The target is a DUF7674 domain-containing protein from Rhizobium.

Target sequence: MSKDKTNQSSFEFDRSNMFEPLLEADPSFCGMWESFKRTYESDDDELPNYIALAELARHLVQNLETGNTNRFSAVFDVVERWHLTGDPYVKETATIGLLEDLQNTRLHRNTRPEDFLSWLQPETRIWWVKVQEFWTTGKLIR

Starting nanobody, numbered sequentially along the chain: DVQLVESGGGLVQPGGSLRLSCAASESIAGILKLAWYRQGPGEQRELVAVILASLKTYYADSVKGRFTISRDNAKNMVYLLMSNLRPEDTAVYYCNRFPDGPWGQGTQVTVSS

Predicted complex (target, then binder):
Amino acid sequence: MSKDKTNQSSFEFDRSNMFEPLLEADPSFCGMWESFKRTYESDDDELPNYIALAELARHLVQNLETGNTNRFSAVFDVVERWHLTGDPYVKETATIGLLEDLQNTRLHRNTRPEDFLSWLQPETRIWWVKVQEFWTTGKLIR
Amino acid sequence: DVQLVESGGGLVQPGGSLRLSCAASESIAGILKLAWYRQGPGEQRELVAVILASLKTYYADSVKGRFTISRDNAKNMVYLLMSNLRPEDTAVYYCNRFPDGPWGQGTQVTVSS
């Protein structure tokens, strides 16, 4: 029976390690990540990665608006891997945390969410469209 | 944009409880992330709790185990149940969508010794 296999939960990423490849892809986020960890470090078996992903979204939008996109290919490769090989928490936060925040027009001044499209790989693009549908219809993403 | 109006604050003794309410001007069923923030005297606004449309919740360490965020999509309400209140919980409390949003007036909670 497939339910008795421990390999069912062998994901590449969980909430404790999901940022490791991101920091390699974009080292300029390291300072914000260290600040986040200091704020939420103690007794944090429920580390709130949604907060860190909001800061990442602001960081990526800032870089988009200033033309500093040389790391975007590597960053969105990591986001694709989160969607493909992350556990349920990582997949949820990649979509509802990061992608939704990147689509928040209040974070954009002279750019639009659609300006990210050329960096999105196939699985990420599927979820990007589902988040867009949510903004327009209110239907939950599942 | 949805407007969120906070209420239910007041003066309370240490160890006491309050329930804050947040009334939305539009349906919140389509809002994926809703939050309570607070700002103490002379301090920056800080995140207190987040609730997702799936009803999963996240809490700041300083309030974990004492505060409960909830949402009632049918009534367009977000709640913050605060128990075992401490003087350091004294702040203006704000309800908004996470991670950002326009800020209302908030509701004052004062925990006096």
């Amino acid at each position: 029976m497939s339910k008795d296999k421990t390999n069912q939960s062998s994901f590449e990423f969980d909430r404790s390690n999901m940022f490791e490849p991101l920091l390699e892809a974009d080292p300029s986020f390291c300072g914000m990540w260290e600040s986040f960890k200091r704020t939420y470090e103690s007794d944090d078996d429920e580390l709130p990665n949604y907060i860190a992903l909001a800061e990442l979204a602001r960081h990526l939008v800032q870089n988009l608006e200033t033309g500093n996109t040389n790391r975007f290919s590597a960053v969105f490769d990591v986001v694709e891997r989160w969607h493909l090989t992350g556990d349920p928490y990582v997949k949820e936060t990649a979509t509802i945390g990061l992608l939704e925040d990147l689509q928040n027009t209040r974070l954009h001044r002279n750019t639009r969410p659609e300006d990210f499209l050329s960096w999105l790989q196939p699985e990420t693009r599927i979820w990007w469209v589902k988040v867009q549908e949510f903004w327009t219809t209110g239907k939950l993403i599942r | 944009d949805v407007q969120l109006v906070e209420s239910g604050g007041g003066l309370v003794q240490p160890g006491g409880s309050l329930r804050l309410s947040c009334a939305a001007s539009e349906s919140i069923a389509g809002i994926l992330k809703l939050a309570w923030y607070r700002q103490g005297p002379g301090e920056q606004r800080e995140l207190v709790a987040v609730i997702l449309a799936s009803l999963k919740t996240y809490y700041a360490d300083s309030v974990k185990g004492r505060f409960t965020i909830s949402r009632d999509n049918a009534k367009n309400m977000v709640y913050l149940l605060m128990s075992n209140l401490r003087p350091e919980d004294t702040a203006v409390y704000y309800c908004n969508r996470f991670p950002d949003g326009p800020w209302g007036q908030g509701t004052q909670v004062t925990v006096s010794s």

Nothing here is measured: the structures and all effects on binding are a model's predictions.

## Round 1: Leu52→Val

For Leu52→Val, in the binder's CDR2, predicted binding shows a loss relative to the starting design. Leucine rests against the target's Tyr50, and so does valine, so the contacts alone do not explain the loss. Valine is one carbon shorter and may cover the ring less well. The starting design remains the incumbent.

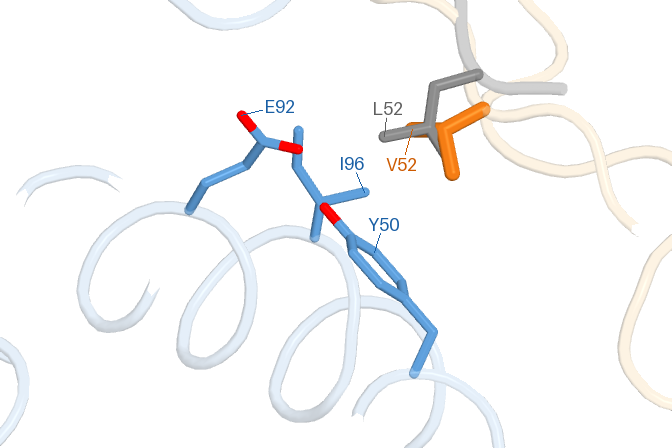
Leu52→Val near the target's Tyr50, Glu92 and Ile96, with the old side chain in gray, the new one in orange and target residues in blue. These views use one predicted model apiece and draw its polar contacts as dashes; the text counts only contacts that most of the models share.

## Round 2: Phe98→Trp

According to the structural model, Phe98→Trp in CDR3 greatly decreases binding. Phenylalanine lies against a largely nonpolar patch formed by the target's Tyr50, Ile51 and Ala54. With tryptophan, the binder can no longer be placed reliably, perhaps because the double ring is too large for the patch. Phe98 stays.

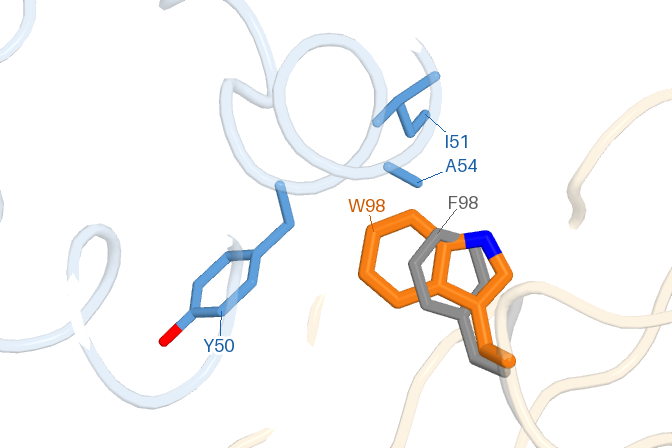
Phe98→Trp beside the target's Tyr50, Ile51 and Ala54.

## Round 3: Leu32→Phe

Under Leu32→Phe, in CDR1, the interface is expected to become stronger. Leucine touches the target's Ile96, Glu100 and Phe134. Phenylalanine keeps these neighbours and also reaches the target's Ile141, so the gain plausibly comes from covering more hydrophobic surface. This variant becomes the incumbent.

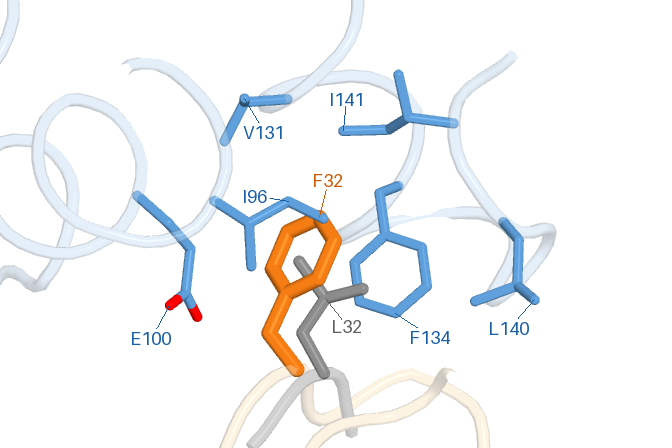
Leu32→Phe among the target's Ile96, Glu100, Phe134 and Ile141.

## Round 4: Lys33→Trp + Leu52→Tyr

Against the incumbent, Lys33→Trp + Leu52→Tyr is predicted to make a far poorer binder. Lys33, in CDR1, forms salt bridges with the target's Glu100 and Asp101, hydrogen-bonds to the backbone of its Ile96 and lies along its Tyr50. Leu52 only grazes the target's Tyr50 and Glu92.

The variant has no dependable bound arrangement. Removing the positive charge from an acidic site is a likely cause, but the added bulk at either position could contribute. Neither edit is kept.

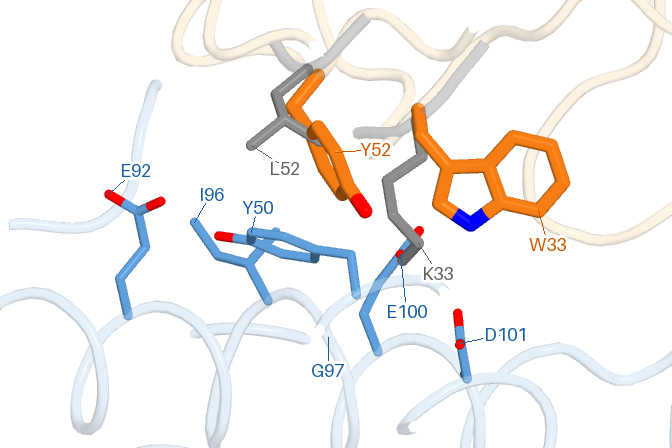
Lys33→Trp + Leu52→Tyr laid onto the earlier design's pose, near the target's Tyr50, Glu92, Ile96, Glu100 and Asp101.

## Round 5: Phe32→Tyr + Asp100→Trp

With Phe32→Tyr + Asp100→Trp, predicted affinity is essentially unaltered. Tyr32 keeps most of the phenylalanine's partners, exchanging the target's Glu100 for Leu140. In CDR3, Asp100 rests against the target's Arg106, whereas tryptophan spreads over its Ala54, Arg58, Asp101 and Leu107. Meanwhile the binder's Pro99 loses its packing and backbone hydrogen bond with the target's Arg58. These gains and losses may cancel, and the incumbent stands.

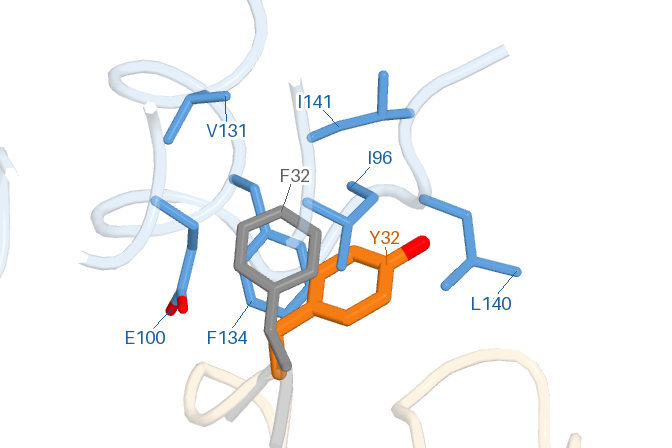
Phe32→Tyr among the target's Ile96, Glu100, Phe134, Leu140 and Ile141.

## Round 6: Phe32→Asn + Pro102→Glu

The predicted effect of Phe32→Asn + Pro102→Glu on affinity is beneficial. The smaller, polar Asn32 still touches the target's Glu100 and Phe134 but gives up Ile96 and Ile141. In CDR3, Pro102 only brushes the target's Arg106, while glutamate forms a salt bridge with it. Some packing by the binder's Lys56, Pro99 and Asp100 disappears.

The new charge pair is an attractive explanation, but the two edits cannot be credited separately. Both enter the incumbent.

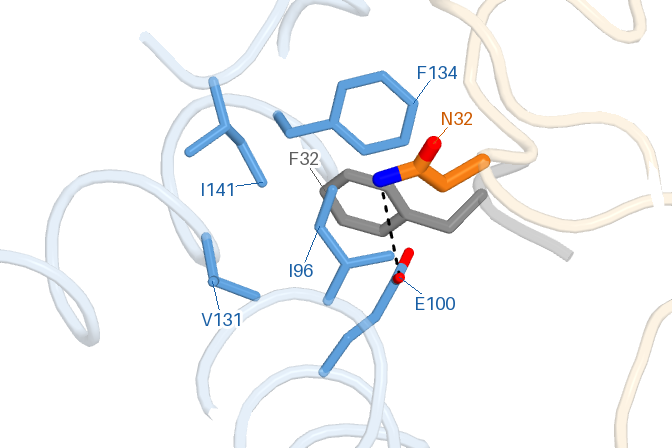
Phe32→Asn near the target's Ile96, Glu100, Phe134 and Ile141.

## Round 7: Asn32→Val

Asn32→Val brings a large loss in predicted binding relative to the incumbent. Asparagine sits against the target's Glu100 and Phe134, but with valine the model finds no convincing complex. Hydrophobicity is unlikely to be the whole problem, since leucine and phenylalanine both fit here in earlier designs. Valine branches right beside the backbone, which may suit this loop poorly. Asn32 stays.

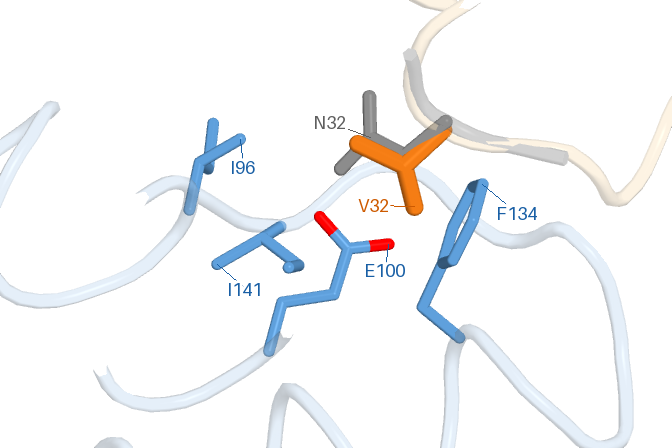
Asn32→Val laid onto the earlier design's pose, near the target's Ile96, Glu100, Phe134 and Ile141.

## Round 8: Tyr58→Phe + Phe98→Leu

According to the model, Tyr58→Phe + Phe98→Leu leaves binding about the same. Tyr58, in CDR2, touches the target's Glu46, Leu47 and Tyr50 and hydrogen-bonds to its Glu92. Phenylalanine lacks the hydroxyl and retains only Tyr50. Leu98 also holds only Tyr50, letting go of the target's Ile51 and Ala54.

New contacts elsewhere may compensate. The binder's Leu47 backbone hydrogen-bonds to the target's Tyr40, and its Asp100 pairs with the target's Arg58. Its Pro99 trades a hydrogen bond to that arginine for contact with the target's Leu107. The incumbent is retained.

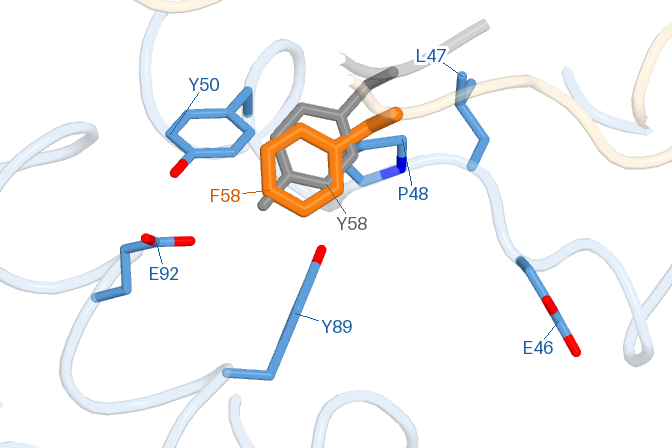
Tyr58→Phe near the target's Glu46, Leu47, Tyr50 and Glu92.

## Round 9: Leu52→Met

Under Leu52→Met, the modelled interface becomes much weaker. In the incumbent, Leu52 lies against the target's Ile96. Methionine meets the target's Tyr50 instead, with the whole binder in a different pose. Although both side chains are hydrophobic, the longer, more flexible one may fail to support the previous arrangement. The edit is dropped.

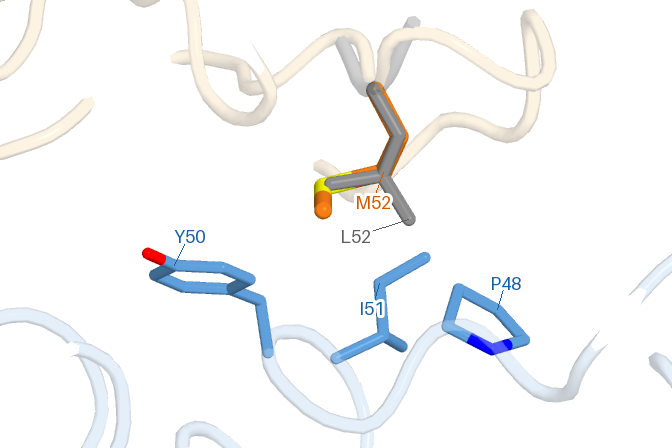
Leu52→Met with the old binder laid onto the new pose, near the target's Pro48, Tyr50 and Ile51.

## Round 10: Asp100→Leu

Asp100→Leu is predicted to leave a far poorer binder than the incumbent. Aspartate makes only glancing contact with the target's Arg58, Asn104, Arg106 and Leu107, yet with leucine the binder has no well-defined position. A negative charge near arginines can help without tight contact, which may be what is lost. Tryptophan's tolerance in round 5, in a different background and with extensive packing, shows that charge is not an absolute requirement. Asp100 stays.

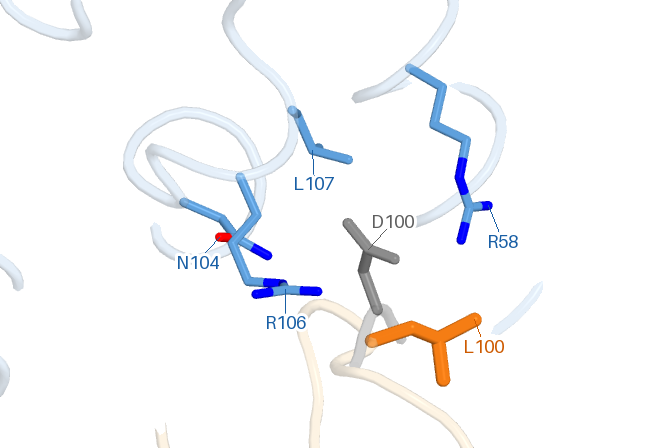
Asp100→Leu laid onto the earlier design's pose, near the target's Arg58, Asn104, Arg106 and Leu107.

## Round 11: Leu52→Lys

With Leu52→Lys, predicted affinity is severely compromised. Leucine's contact with the target's Ile96 gives way to a complex the model cannot resolve with confidence. The target's Glu92 is nearby, but evidently offers no rescue. As with methionine, a long, flexible chain may fit badly, and this one also brings charge to a hydrophobic contact. The incumbent keeps Leu52.

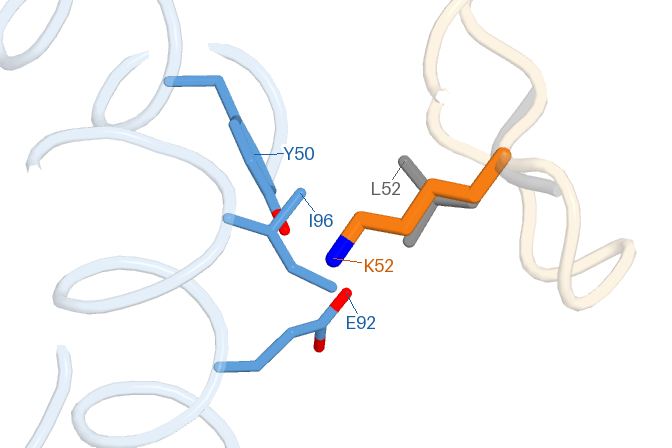
Leu52→Lys laid onto the earlier design's pose, near the target's Tyr50, Glu92 and Ile96.

## Round 12: Ile31→Phe + Asn32→Leu

The expected effect of Ile31→Phe + Asn32→Leu on affinity is detrimental. Position 31, in CDR1, only skims the target's Phe134 with either side chain. Leu32 adds the target's Ile96 to the Glu100 and Phe134 contacts that asparagine makes.

Elsewhere, the binder's Val50 and Tyr58 lose the target's Leu47, and Tyr58 trades the target's Glu46 for Pro48, while CDR3 gains contacts with the target's Trp135 and Asn104. This mixed picture does not clearly explain the decline. Both edits are discarded.

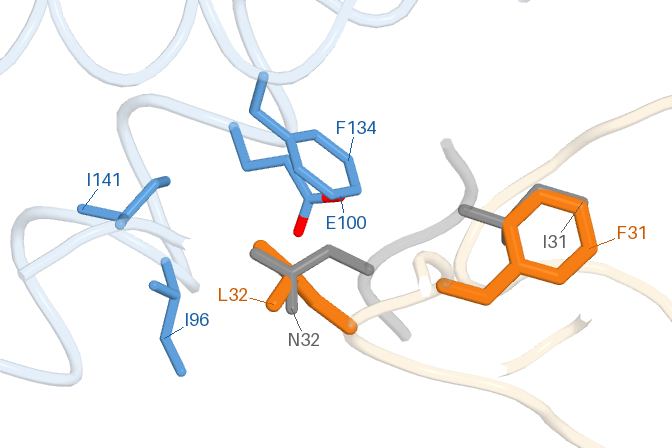
Ile31→Phe + Asn32→Leu near the target's Ile96, Glu100, Phe134 and Ile141.

## Round 13: Lys56→Arg + Asp100→Tyr

For Lys56→Arg + Asp100→Tyr, computed binding falls far below the incumbent's. Lys56, in CDR2, forms a salt bridge with the target's Glu92, and Asp100 sits loosely by the target's Arg58 and Arg106. The variant yields no trustworthy pose. Arginine preserves the charge at 56 whereas tyrosine removes it at 100, so round 10 makes the tyrosine the likelier culprit. Neither edit is carried forward.

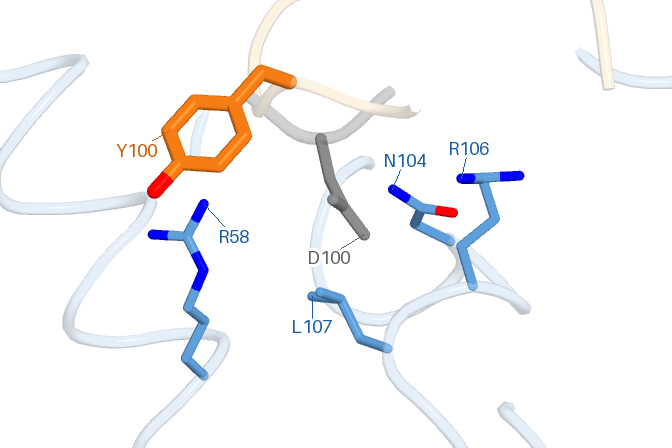
Asp100→Tyr laid onto the earlier design's pose, near the target's Arg58, Asn104, Arg106 and Leu107.

## Round 14: Ser54→Ile

The structural model finds binding essentially unaffected by Ser54→Ile in CDR2. Serine hardly reaches the target's Leu140, whereas isoleucine makes a proper hydrophobic contact with it. However, the binder's framework Asp1 loses its salt bridge to the target's Arg106. The changes may offset each other, or both may matter little. Ser54 stays.

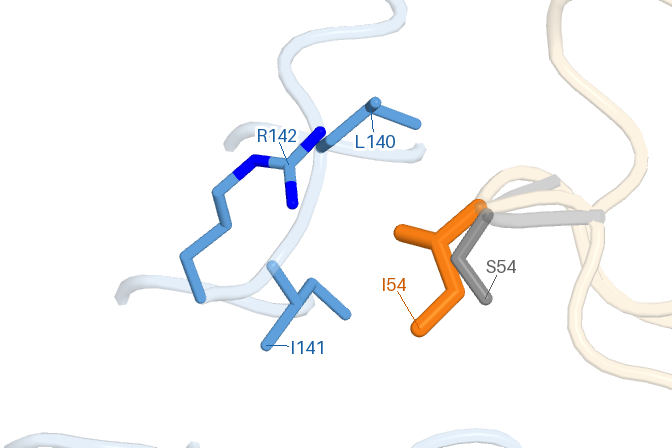
Ser54→Ile beside the target's Leu140, Ile141 and Arg142.

## Round 15: Leu52→Ile + Tyr58→Val

Under Leu52→Ile + Tyr58→Val, the interface is predicted to become stronger. The pose shifts, and position 52 moves from the target's Ile96 to its Tyr50. Val58 gives up the tyrosine's contacts, including the hydrogen bond to the target's Glu92, and settles against the target's Pro48 and Ile51.

The binder's framework Leu47 and Val50 lose packing, but its Asn32 reaches the target's Ile96. Its Asp100 now lies against the target's Arg106 and makes a backbone hydrogen bond to the target's Asn104. The compact pair may let the loops seat better, though neither edit is tested alone. Both join the incumbent.

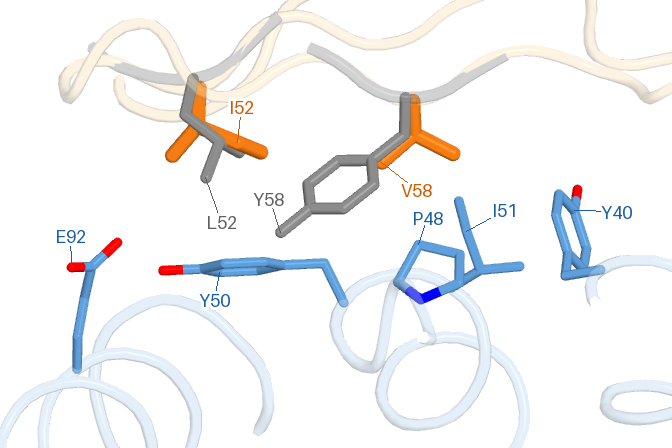
Leu52→Ile + Tyr58→Val with the old binder laid onto the new pose, near the target's Pro48, Tyr50, Ile51 and Glu92.

## Round 16: Lys56→Arg

Against the incumbent, Lys56→Arg is predicted to make a better binder. Like lysine, arginine lies against the target's Tyr89 and pairs with its Glu92, though it also comes near the like-charged Arg15 of the target. Its flat, charged end may suit an aromatic ring and a carboxylate well enough to outweigh that repulsion.

In CDR3, Asp100 gains a salt bridge to the target's Arg58, while Glu102 loses its bridge to the target's Arg106. Arg56 is adopted, and the result adds to the suspicion on Tyr100 in round 13, although the background differs.

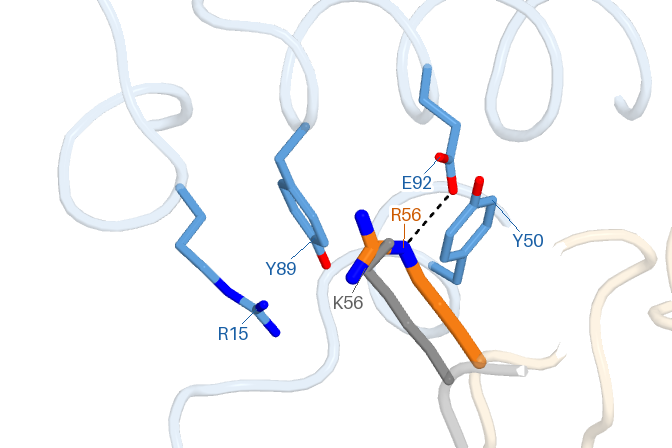
Lys56→Arg near the target's Arg15, Tyr89 and Glu92.

## Round 17: Ile31→Leu + Asp100→Asn

With Ile31→Leu + Asp100→Asn, modelled affinity is badly compromised. Ile31 has only slight contact with the target's Phe134, but Asp100 engages the target's Arg58, Asn104 and Arg106. Neither replacement keeps a consistent contact. The pose shifts, and the binder's Gly101 loses its backbone hydrogen bond to the target's Arg106.

Asparagine is close to aspartate in shape, which points to the missing charge, though Leu31 may share the blame. The incumbent is unchanged.

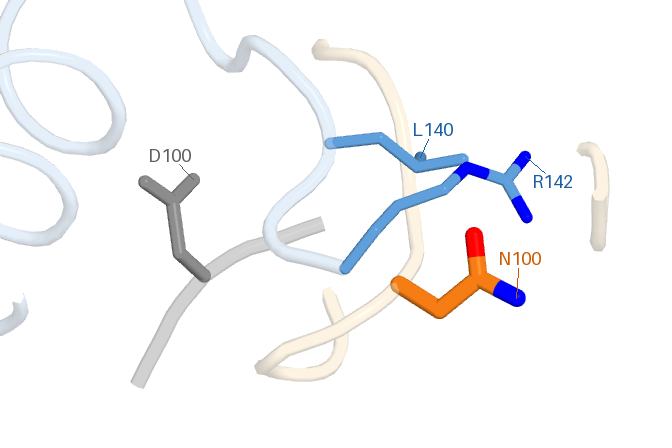
Asp100→Asn with the old binder laid onto the new pose, shown with the target's Leu140 and Arg142.

## Round 18: Lys33→Met + Gly101→Asp

The predicted effect of Lys33→Met + Gly101→Asp on affinity is strongly detrimental, and the model cannot settle on a complex. Methionine resembles lysine's stem but cannot reproduce its salt bridges to the target's Glu100 and Asp101 or its hydrogen bond to the target's Ile96 backbone. Gly101, in CDR3, bonds through its backbone to the target's Arg106, and adding a side chain may disturb that geometry. Either edit could be responsible, and neither is kept.

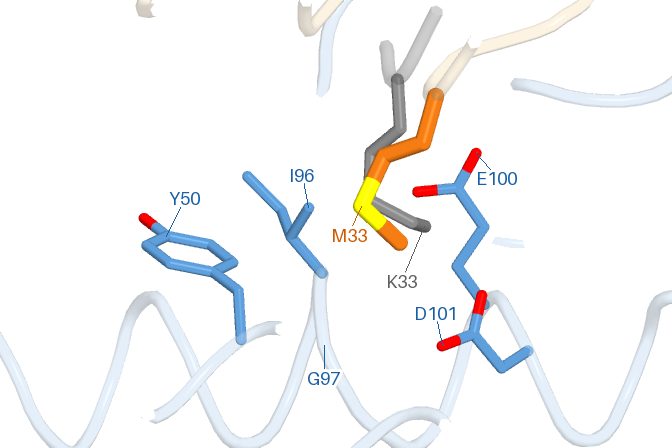
Lys33→Met near the target's Tyr50, Ile96, Glu100 and Asp101.

## The final design and what the predictions favor

The best design is the one from round 16, carrying Leu32→Asn + Leu52→Ile + Lys56→Arg + Tyr58→Val + Pro102→Glu. It is predicted to bind far better than the starting nanobody, and its interface is modelled with confidence.

Final sequence: DVQLVESGGGLVQPGGSLRLSCAASESIAGINKLAWYRQGPGEQRELVAVIIASLRTVYADSVKGRFTISRDNAKNMVYLLMSNLRPEDTAVYYCNRFPDGEWGQGTQVTVSS

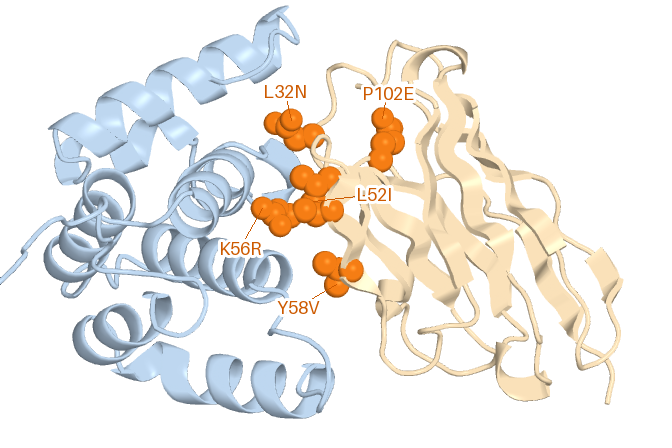
The whole final complex, with the target in pale blue, the binder in pale orange and side chains that differ from the start as orange spheres.

The predictions favor matching the target's charges. Binder position 33 calls for lysine facing the target's Glu100 and Asp101, although its replacements come only in paired edits. Position 56 favors arginine against the target's Glu92 and Tyr89. Position 100 favors aspartate between the target's Arg58 and Arg106, supported by backbone hydrogen bonds from the binder's Pro99 and Gly101. The framework's Lys64 also pairs with the target's Asp45. Glu102 arrives in a favorable pair, but its salt bridge does not persist.

Around the target's Pro48, Tyr50, Ile51 and Ala54, the predictions favor hydrophobic side chains of the right size: the binder's Ile52 and Val58 together, with Phe98 alongside. Position 32 accepts several chemistries, and in the final design its asparagine touches the target's Ile96 and Phe134 while hydrogen-bonding to its Glu100.

They argue against tryptophan at binder position 98, valine at 32, and methionine, lysine or, less severely, valine at 52. They also generally disfavor giving up the charge at 33 or 100, or adding bulk simply to gain contacts.